Engineer: What is the target, and where is its site?

Analyst: It is the chemotaxis protein CheW from Persephonella sp., possibly a single domain of it. The site spreads over strands and loops, mixing hydrophobic patches with charged side chains. All structures here are models, so every binding effect is a prediction, not a measurement.

Engineer: The target sequence is: MSEIEVLGLREVKKEVSTEERLITFYLNDEFIGVNIKDVIKITKDIDITPVPKTKNYILGVMNLRGNIIPVVSLKKKFNLDGDDDLEHPMIVVVETDLGHIGITVDRVEGAVNVNPEEIQPPPMNSIGIDPEFIDGVIMIEDSTGKKELLTLLNIKKIFRPENL

The starting design, an 88-residue helical minibinder, is: DEEDEELSEEEKRERARRVLSQFDRAEIFPGLEEDDPEVIEMLAEALEKKDIESERNEKFDRFLRQLRDGEDDEEINQEFKEFLRENR

Each round alters the parent sequence, the best design so far. Are binder replacements Val39→Phe, Glu53→Gln and Arg56→Lys a good or bad idea?

Analyst: Neither; predicted binding holds steady, so the parent sequence stays. In helix 3, Lys56 keeps arginine's salt bridge to target Asp45 but loses its hydrogen bond to target Lys44's backbone. Phe39 retains target Val51 but leaves Pro52, and position 53 makes no lasting contact either way.

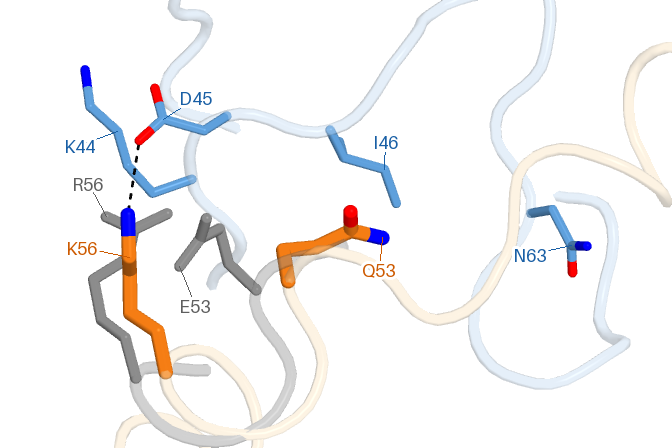
Arg56→Lys and Glu53→Gln near target Lys44 and Asp45, with old side chains gray, new ones orange and target residues blue. These views use one predicted model apiece and draw its polar contacts as dashes; the discussion ignores those that don't recur across predictions.

Engineer: What affinity change is expected from Ile28→Phe, Asp51→Gln and Asp69→Glu?

Analyst: An increase, and all three carry forward. Loop residue Phe28 keeps target Pro70 and Leu98, adds Ile58 and forms a backbone hydrogen bond with Lys55. The ring plausibly fills this hydrophobic patch better, though Gln51 also settles against target Asn63. Glu69 stays clear of the target.

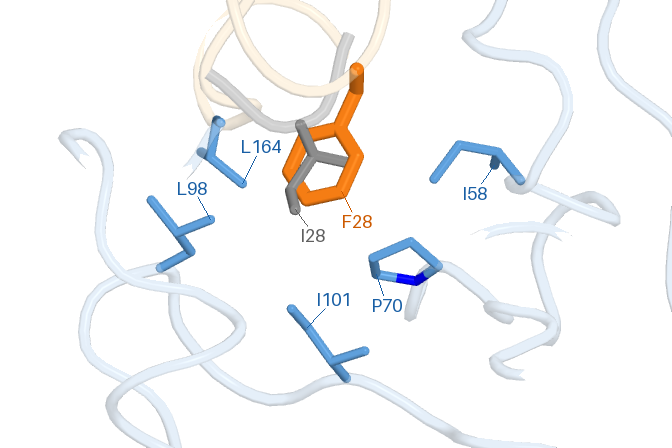
Ile28→Phe among target Ile58, Pro70 and Leu98.

Engineer: True or false: Asn77→Asp, Phe80→Ile and Arg88→Phe strengthen binding.

Analyst: False; predicted binding is far weaker. In helix 4, Asp77 trades a hydrogen bond to target Ala111's backbone for a salt bridge with Arg21, and Ile80 loses target Gly110. Terminal Phe88 reaches target Met90 but gives up the salt bridge to Glu109.

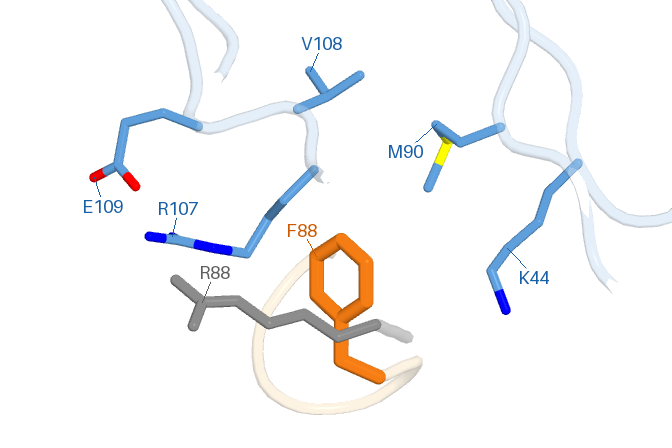
Arg88→Phe near target Met90, Arg107 and Glu109.

Engineer: Are Phe28→Leu, Lys49→His and Asn57→Gln a good idea?

Analyst: A bad one; predicted binding drops. Leu28 touches target Ile101 and Leu164 but loses Ile58 and the Lys55 backbone bond. His49 bonds to target Asn63 instead of Thr49, and the longer Gln57 shifts its backbone partner from target Lys44 to Ile42.

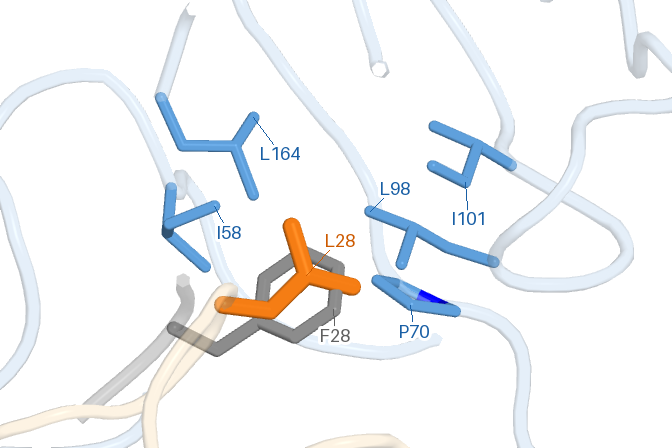
Phe28→Leu among target Ile58, Pro70 and Ile101.

Engineer: What is expected of Phe29→Tyr, Glu38→Met and Asn87→His?

Analyst: A decrease in predicted affinity. Tyr29 exchanges target Val51 for Ile58, and binder Phe28 loses its backbone bond, so the added hydroxyl may unsettle this loop. Met38 cannot keep the salt bridge to target Lys53, and position 87 remains peripheral.

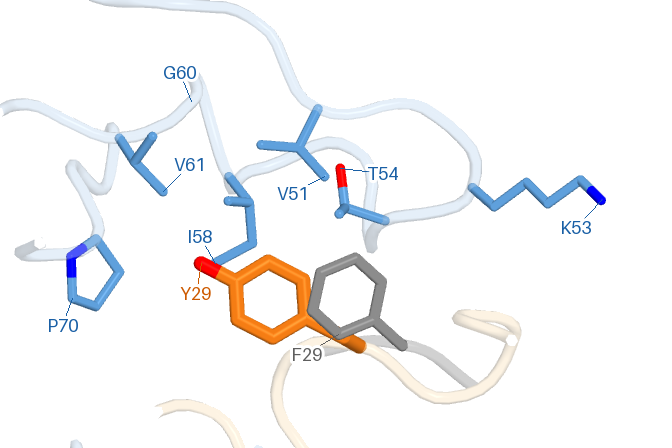
Phe29→Tyr near target Val51, Thr54 and Ile58.

Engineer: True or false: Phe23→Trp, Glu74→Asp and Leu84→Pro improve binding.

Analyst: False; modelled binding weakens. In helix 1, Trp23 adds target Val61 and Ile69 to Ile68 and Pro70. However, Pro84 loses leucine's hold on target Val108 and Glu109, and proline may distort helix 4. Position 74 stays off the interface.

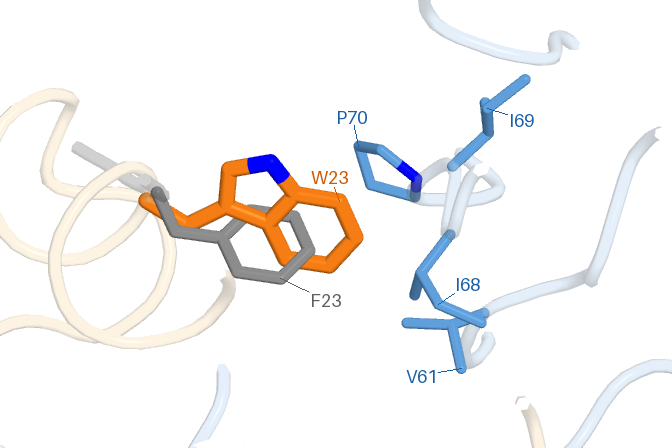
Phe23→Trp against target Val61, Ile68, Ile69 and Pro70.

Engineer: Good idea or bad: Glu71→Asp, Phe80→Tyr and Arg88→Glu?

Analyst: Bad; predicted binding falls. Tyr80 still covers target Gly110, and position 71 only grazes target Arg21, as before. The clearest change is at Glu88, which loses arginine's links to target Lys44 and Glu109 and may be repelled by the latter.

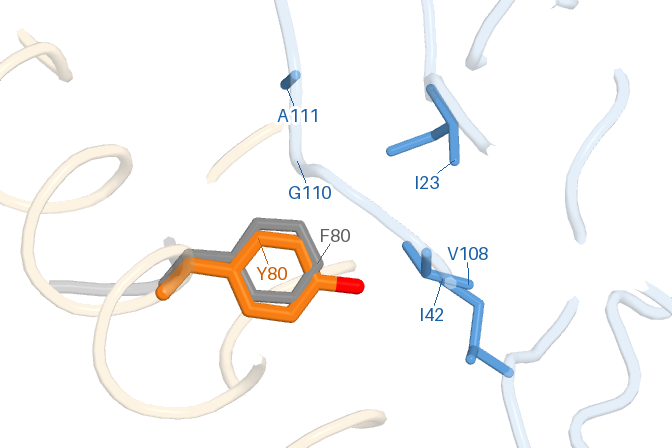
Phe80→Tyr near target Val108, Gly110 and Ala111.

Engineer: How should affinity respond to Leu43→His, Asn57→Leu and Lys81→Arg?

Analyst: With a large predicted decrease. Leu57 cannot make asparagine's hydrogen bonds to target Thr43 and the Lys44 backbone. In helix 2, His43 leaves target Val61 for Ile68, putting a polar ring on a hydrophobic surface. Either could be costly, while Arg81 remains marginal.

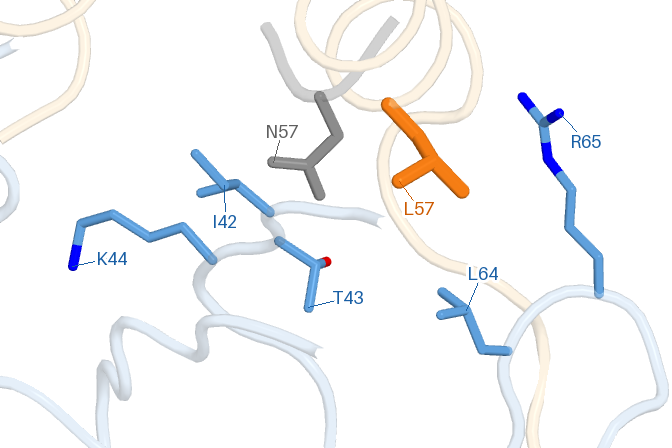
Asn57→Leu near target Thr43, Lys44 and Arg65.

Engineer: True or false: Glu38→Asp, Leu47→Phe and Glu71→Tyr tighten binding.

Analyst: False; computed binding is weaker. Phe47 keeps target Ile68 but loses the backbone bond to Asn63, perhaps because its bulk displaces the end of helix 2. Asp38 drops the salt bridge to target Lys53, and Tyr71 finds no partner. Binder residues 27, 28 and 30 also lose contacts with target Lys55.

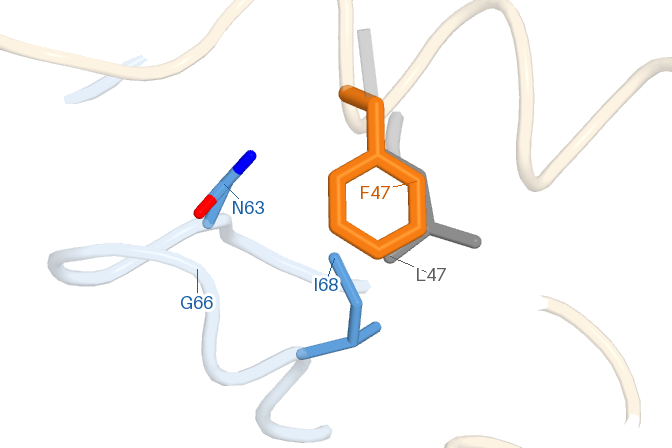
Leu47→Phe near target Asn63 and Ile68.

Engineer: Is it a good idea to make Phe23→Met, Phe28→Leu and Leu32→Gln?

Analyst: No; predicted binding drops. Met23 preserves the contacts with target Ile68 and Pro70, and Gln32 gains hydrogen bonds to the backbone of target Pro52 and Lys53. Leu28 again loses target Ile58 and the Lys55 bond, suggesting that the ring helps seat this loop.

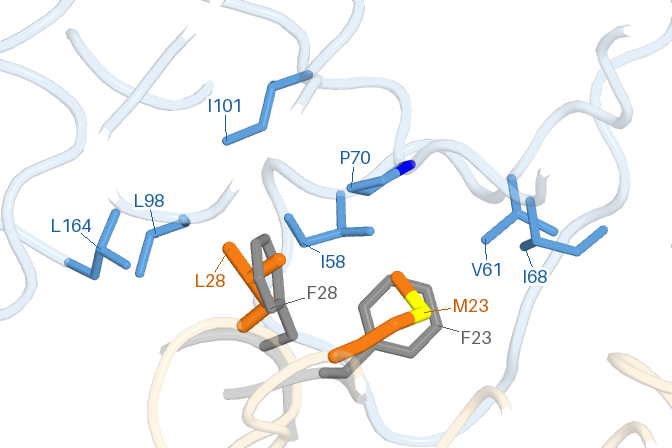
Phe28→Leu and Phe23→Met near target Ile58, Ile68 and Pro70.

Engineer: What change is expected with Asp1→Ser, Glu27→Gly and Pro30→Glu?

Analyst: An increase in predicted affinity, so all three join the parent sequence. Gly27 gives up side-chain contacts, including a salt bridge to target Lys55, but keeps its backbone bond there. Glu30 has the backbone NH that proline lacks and gains a backbone bond with target Lys53. The loop may fit better, although no replacement is tested alone. Ser1 stays away from the target.

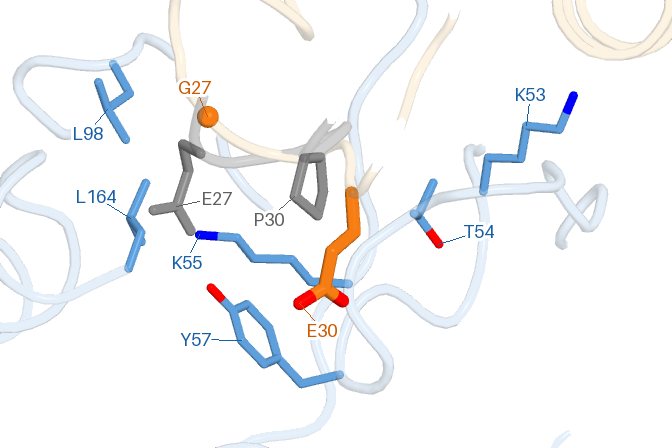
Glu27→Gly and Pro30→Glu beside target Lys53, Thr54 and Lys55.

Engineer: True or false: Lys50→Gln, Asp72→Met and Asn77→Lys strengthen binding.

Analyst: False; predicted binding is essentially unchanged, and they are not kept. Loop residue Met72 newly lies against target Arg21 and Ala111 through Asn113. Lys77 bonds to target Asn113 instead of Ala111, and Gln50 retains target Arg65. Gains may be offset elsewhere, as binder Arg88 loses its salt bridge.

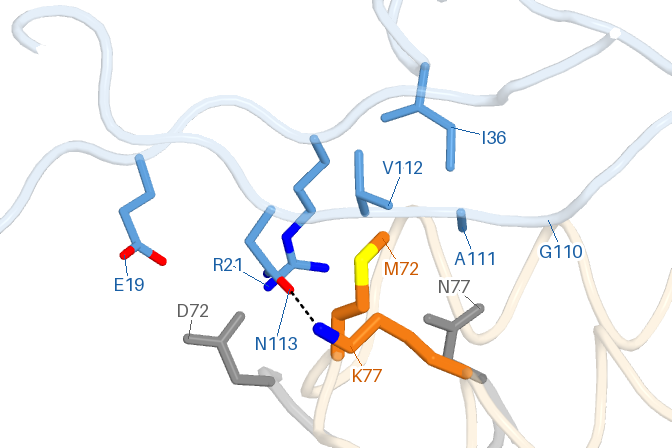
Asp72→Met and Asn77→Lys near target Arg21, Ala111 and Asn113.

Engineer: Good or bad for binding: Val39→Leu, Arg68→Ile and Arg88→Val?

Analyst: Bad; predicted binding drops sharply. Leu39 keeps target Pro52. Ile68 of the binder still meets target Ile36 but cannot hydrogen-bond to the Lys37 backbone. Val88 loses target Arg107 and Glu109, making the terminal replacement a suspect again.

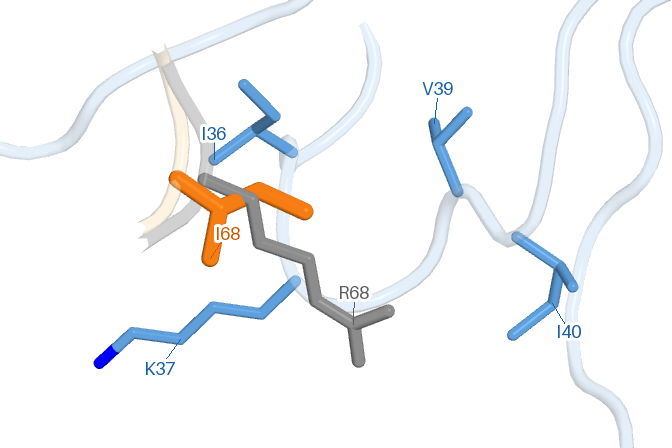
Arg68→Ile near target Ile36 and Lys37.

Engineer: What affinity change is expected from Leu64→Ser, Phe80→Val and Arg88→Phe?

Analyst: A large decrease, and the binder shifts position. In helix 3, Leu64 nestles among target Ile23, Ile36, Val39 and Lys41, a largely hydrophobic hollow that small, polar serine probably cannot fill. Val80 also loses target Gly110, and Phe88 trades target Arg107 and Glu109 for Met90.

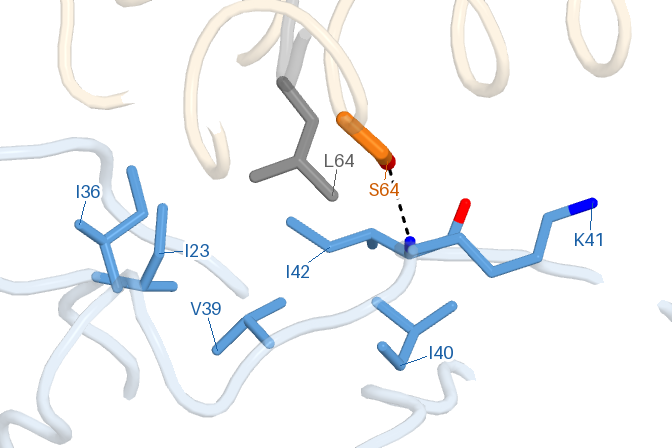
Leu64→Ser near target Ile23, Ile36, Val39 and Lys41.

Engineer: True or false: Leu67→Tyr, Arg68→Glu and Asn77→Ile improve binding.

Analyst: False; modelled binding barely moves, so the parent sequence stands. Tyr67 adds packing against target Ile23, Ile36 and Ala111, plus hydrogen bonds to Leu22, Val112 and Asn113. Glu68 leaves target Ile36 and Lys37 for Arg21, and Ile77 loses the bond to target Ala111. These changes may cancel.

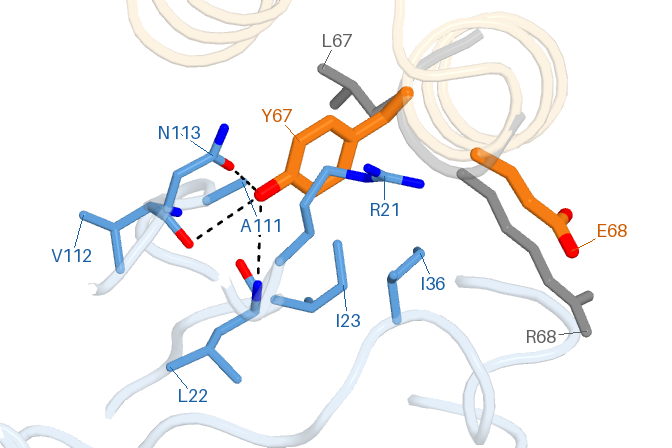
Leu67→Tyr and Arg68→Glu near target Arg21, Ile36 and Asn113.

Engineer: Are Ala26→Val, Arg56→Lys and Asn57→Pro a good idea?

Analyst: A bad one; predicted binding declines. Val26 keeps target Leu98, but positions 56 and 57 lose their hold on target Thr43, Lys44 and Asp45. Lys56 appeared earlier without a net penalty, so proline, which lacks asparagine's amide and may disturb helix 3, is the likelier cause.

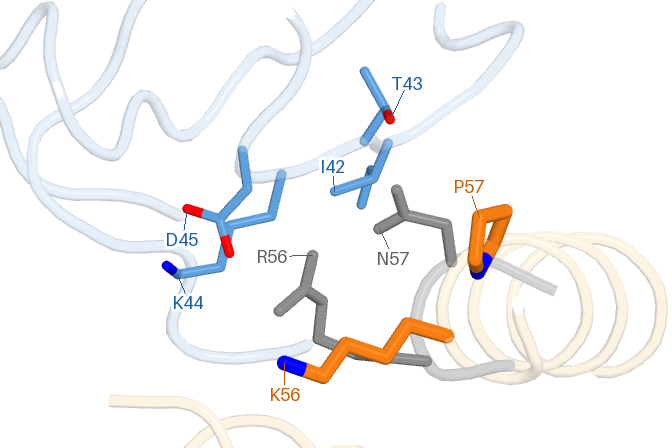
Asn57→Pro and Arg56→Lys beside target Thr43, Lys44 and Asp45.

Engineer: What is expected of Glu38→Asp, Leu67→Ile and Lys81→Asn?

Analyst: No predicted change to speak of, so none is kept. Ile67 retains the backbone bond to target Arg21 and adds Ile36. Asn81 gains a hydrogen bond to target Ala111's backbone just as binder Asn77 loses its own, and Asp38 draws back from target Pro52.

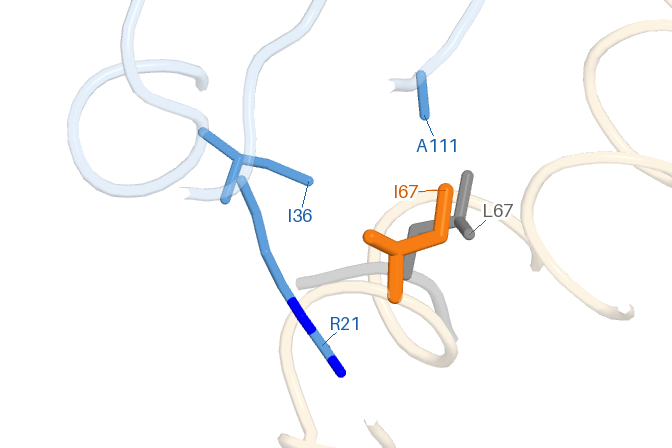
Leu67→Ile near target Arg21, Ile36 and Ala111.

Engineer: Which design comes out best?

Analyst: The one carrying Asp1→Ser, Glu27→Gly, Ile28→Phe, Pro30→Glu, Asp51→Gln and Asp69→Glu. It is predicted to bind better than the start, with a confidently modelled interface.

Its sequence is: SEEDEELSEEEKRERARRVLSQFDRAGFFEGLEEDDPEVIEMLAEALEKKQIESERNEKFDRFLRQLREGEDDEEINQEFKEFLRENR

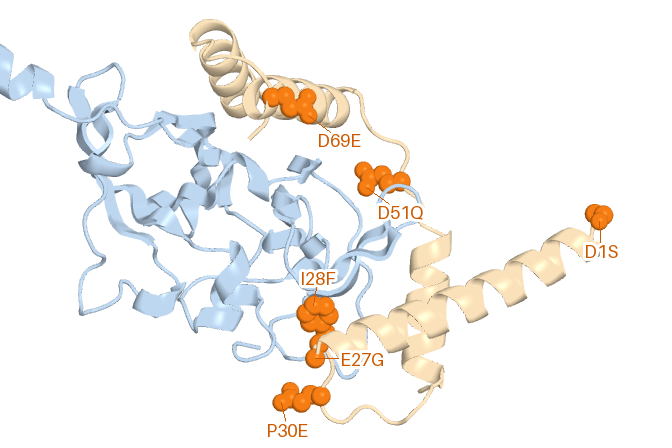
The final complex, with the target pale blue, the binder pale orange and side chains that differ from the start as orange spheres.

Engineer: What does this target want from a binder?

Analyst: The predictions favor the following, cautiously, since replacements always come in groups. Both gains involve the loop after helix 1. It does best with Phe28 on the target's Ile58, Pro70 and Leu98 patch, and with Gly27 and Glu30 presenting backbone to target Lys55 and Lys53. Binder Phe23, Phe29, Leu43 and Leu47 supply hydrophobic cover around target Val51, Val61 and Ile68.

Helix 3 is best served by the short amide of Asn57, bonding to target Thr43 and Lys44, and by Leu64 in the hydrophobic hollow. Toward the binder's end, the models favor Phe80 over target Gly110, Leu84 against Val108 and Arg88 near Glu109. Every design replacing Arg88 fares worse, though its salt bridge can lapse without a net penalty.

Binder positions 67 and 77 accept varied side chains, but extra contacts in that region bring no net predicted gain. The predictions argue against prolines in helices 3 and 4, leucine at 28, smaller side chains at 64 or 80, and giving up the hydrogen bonds of Asn57.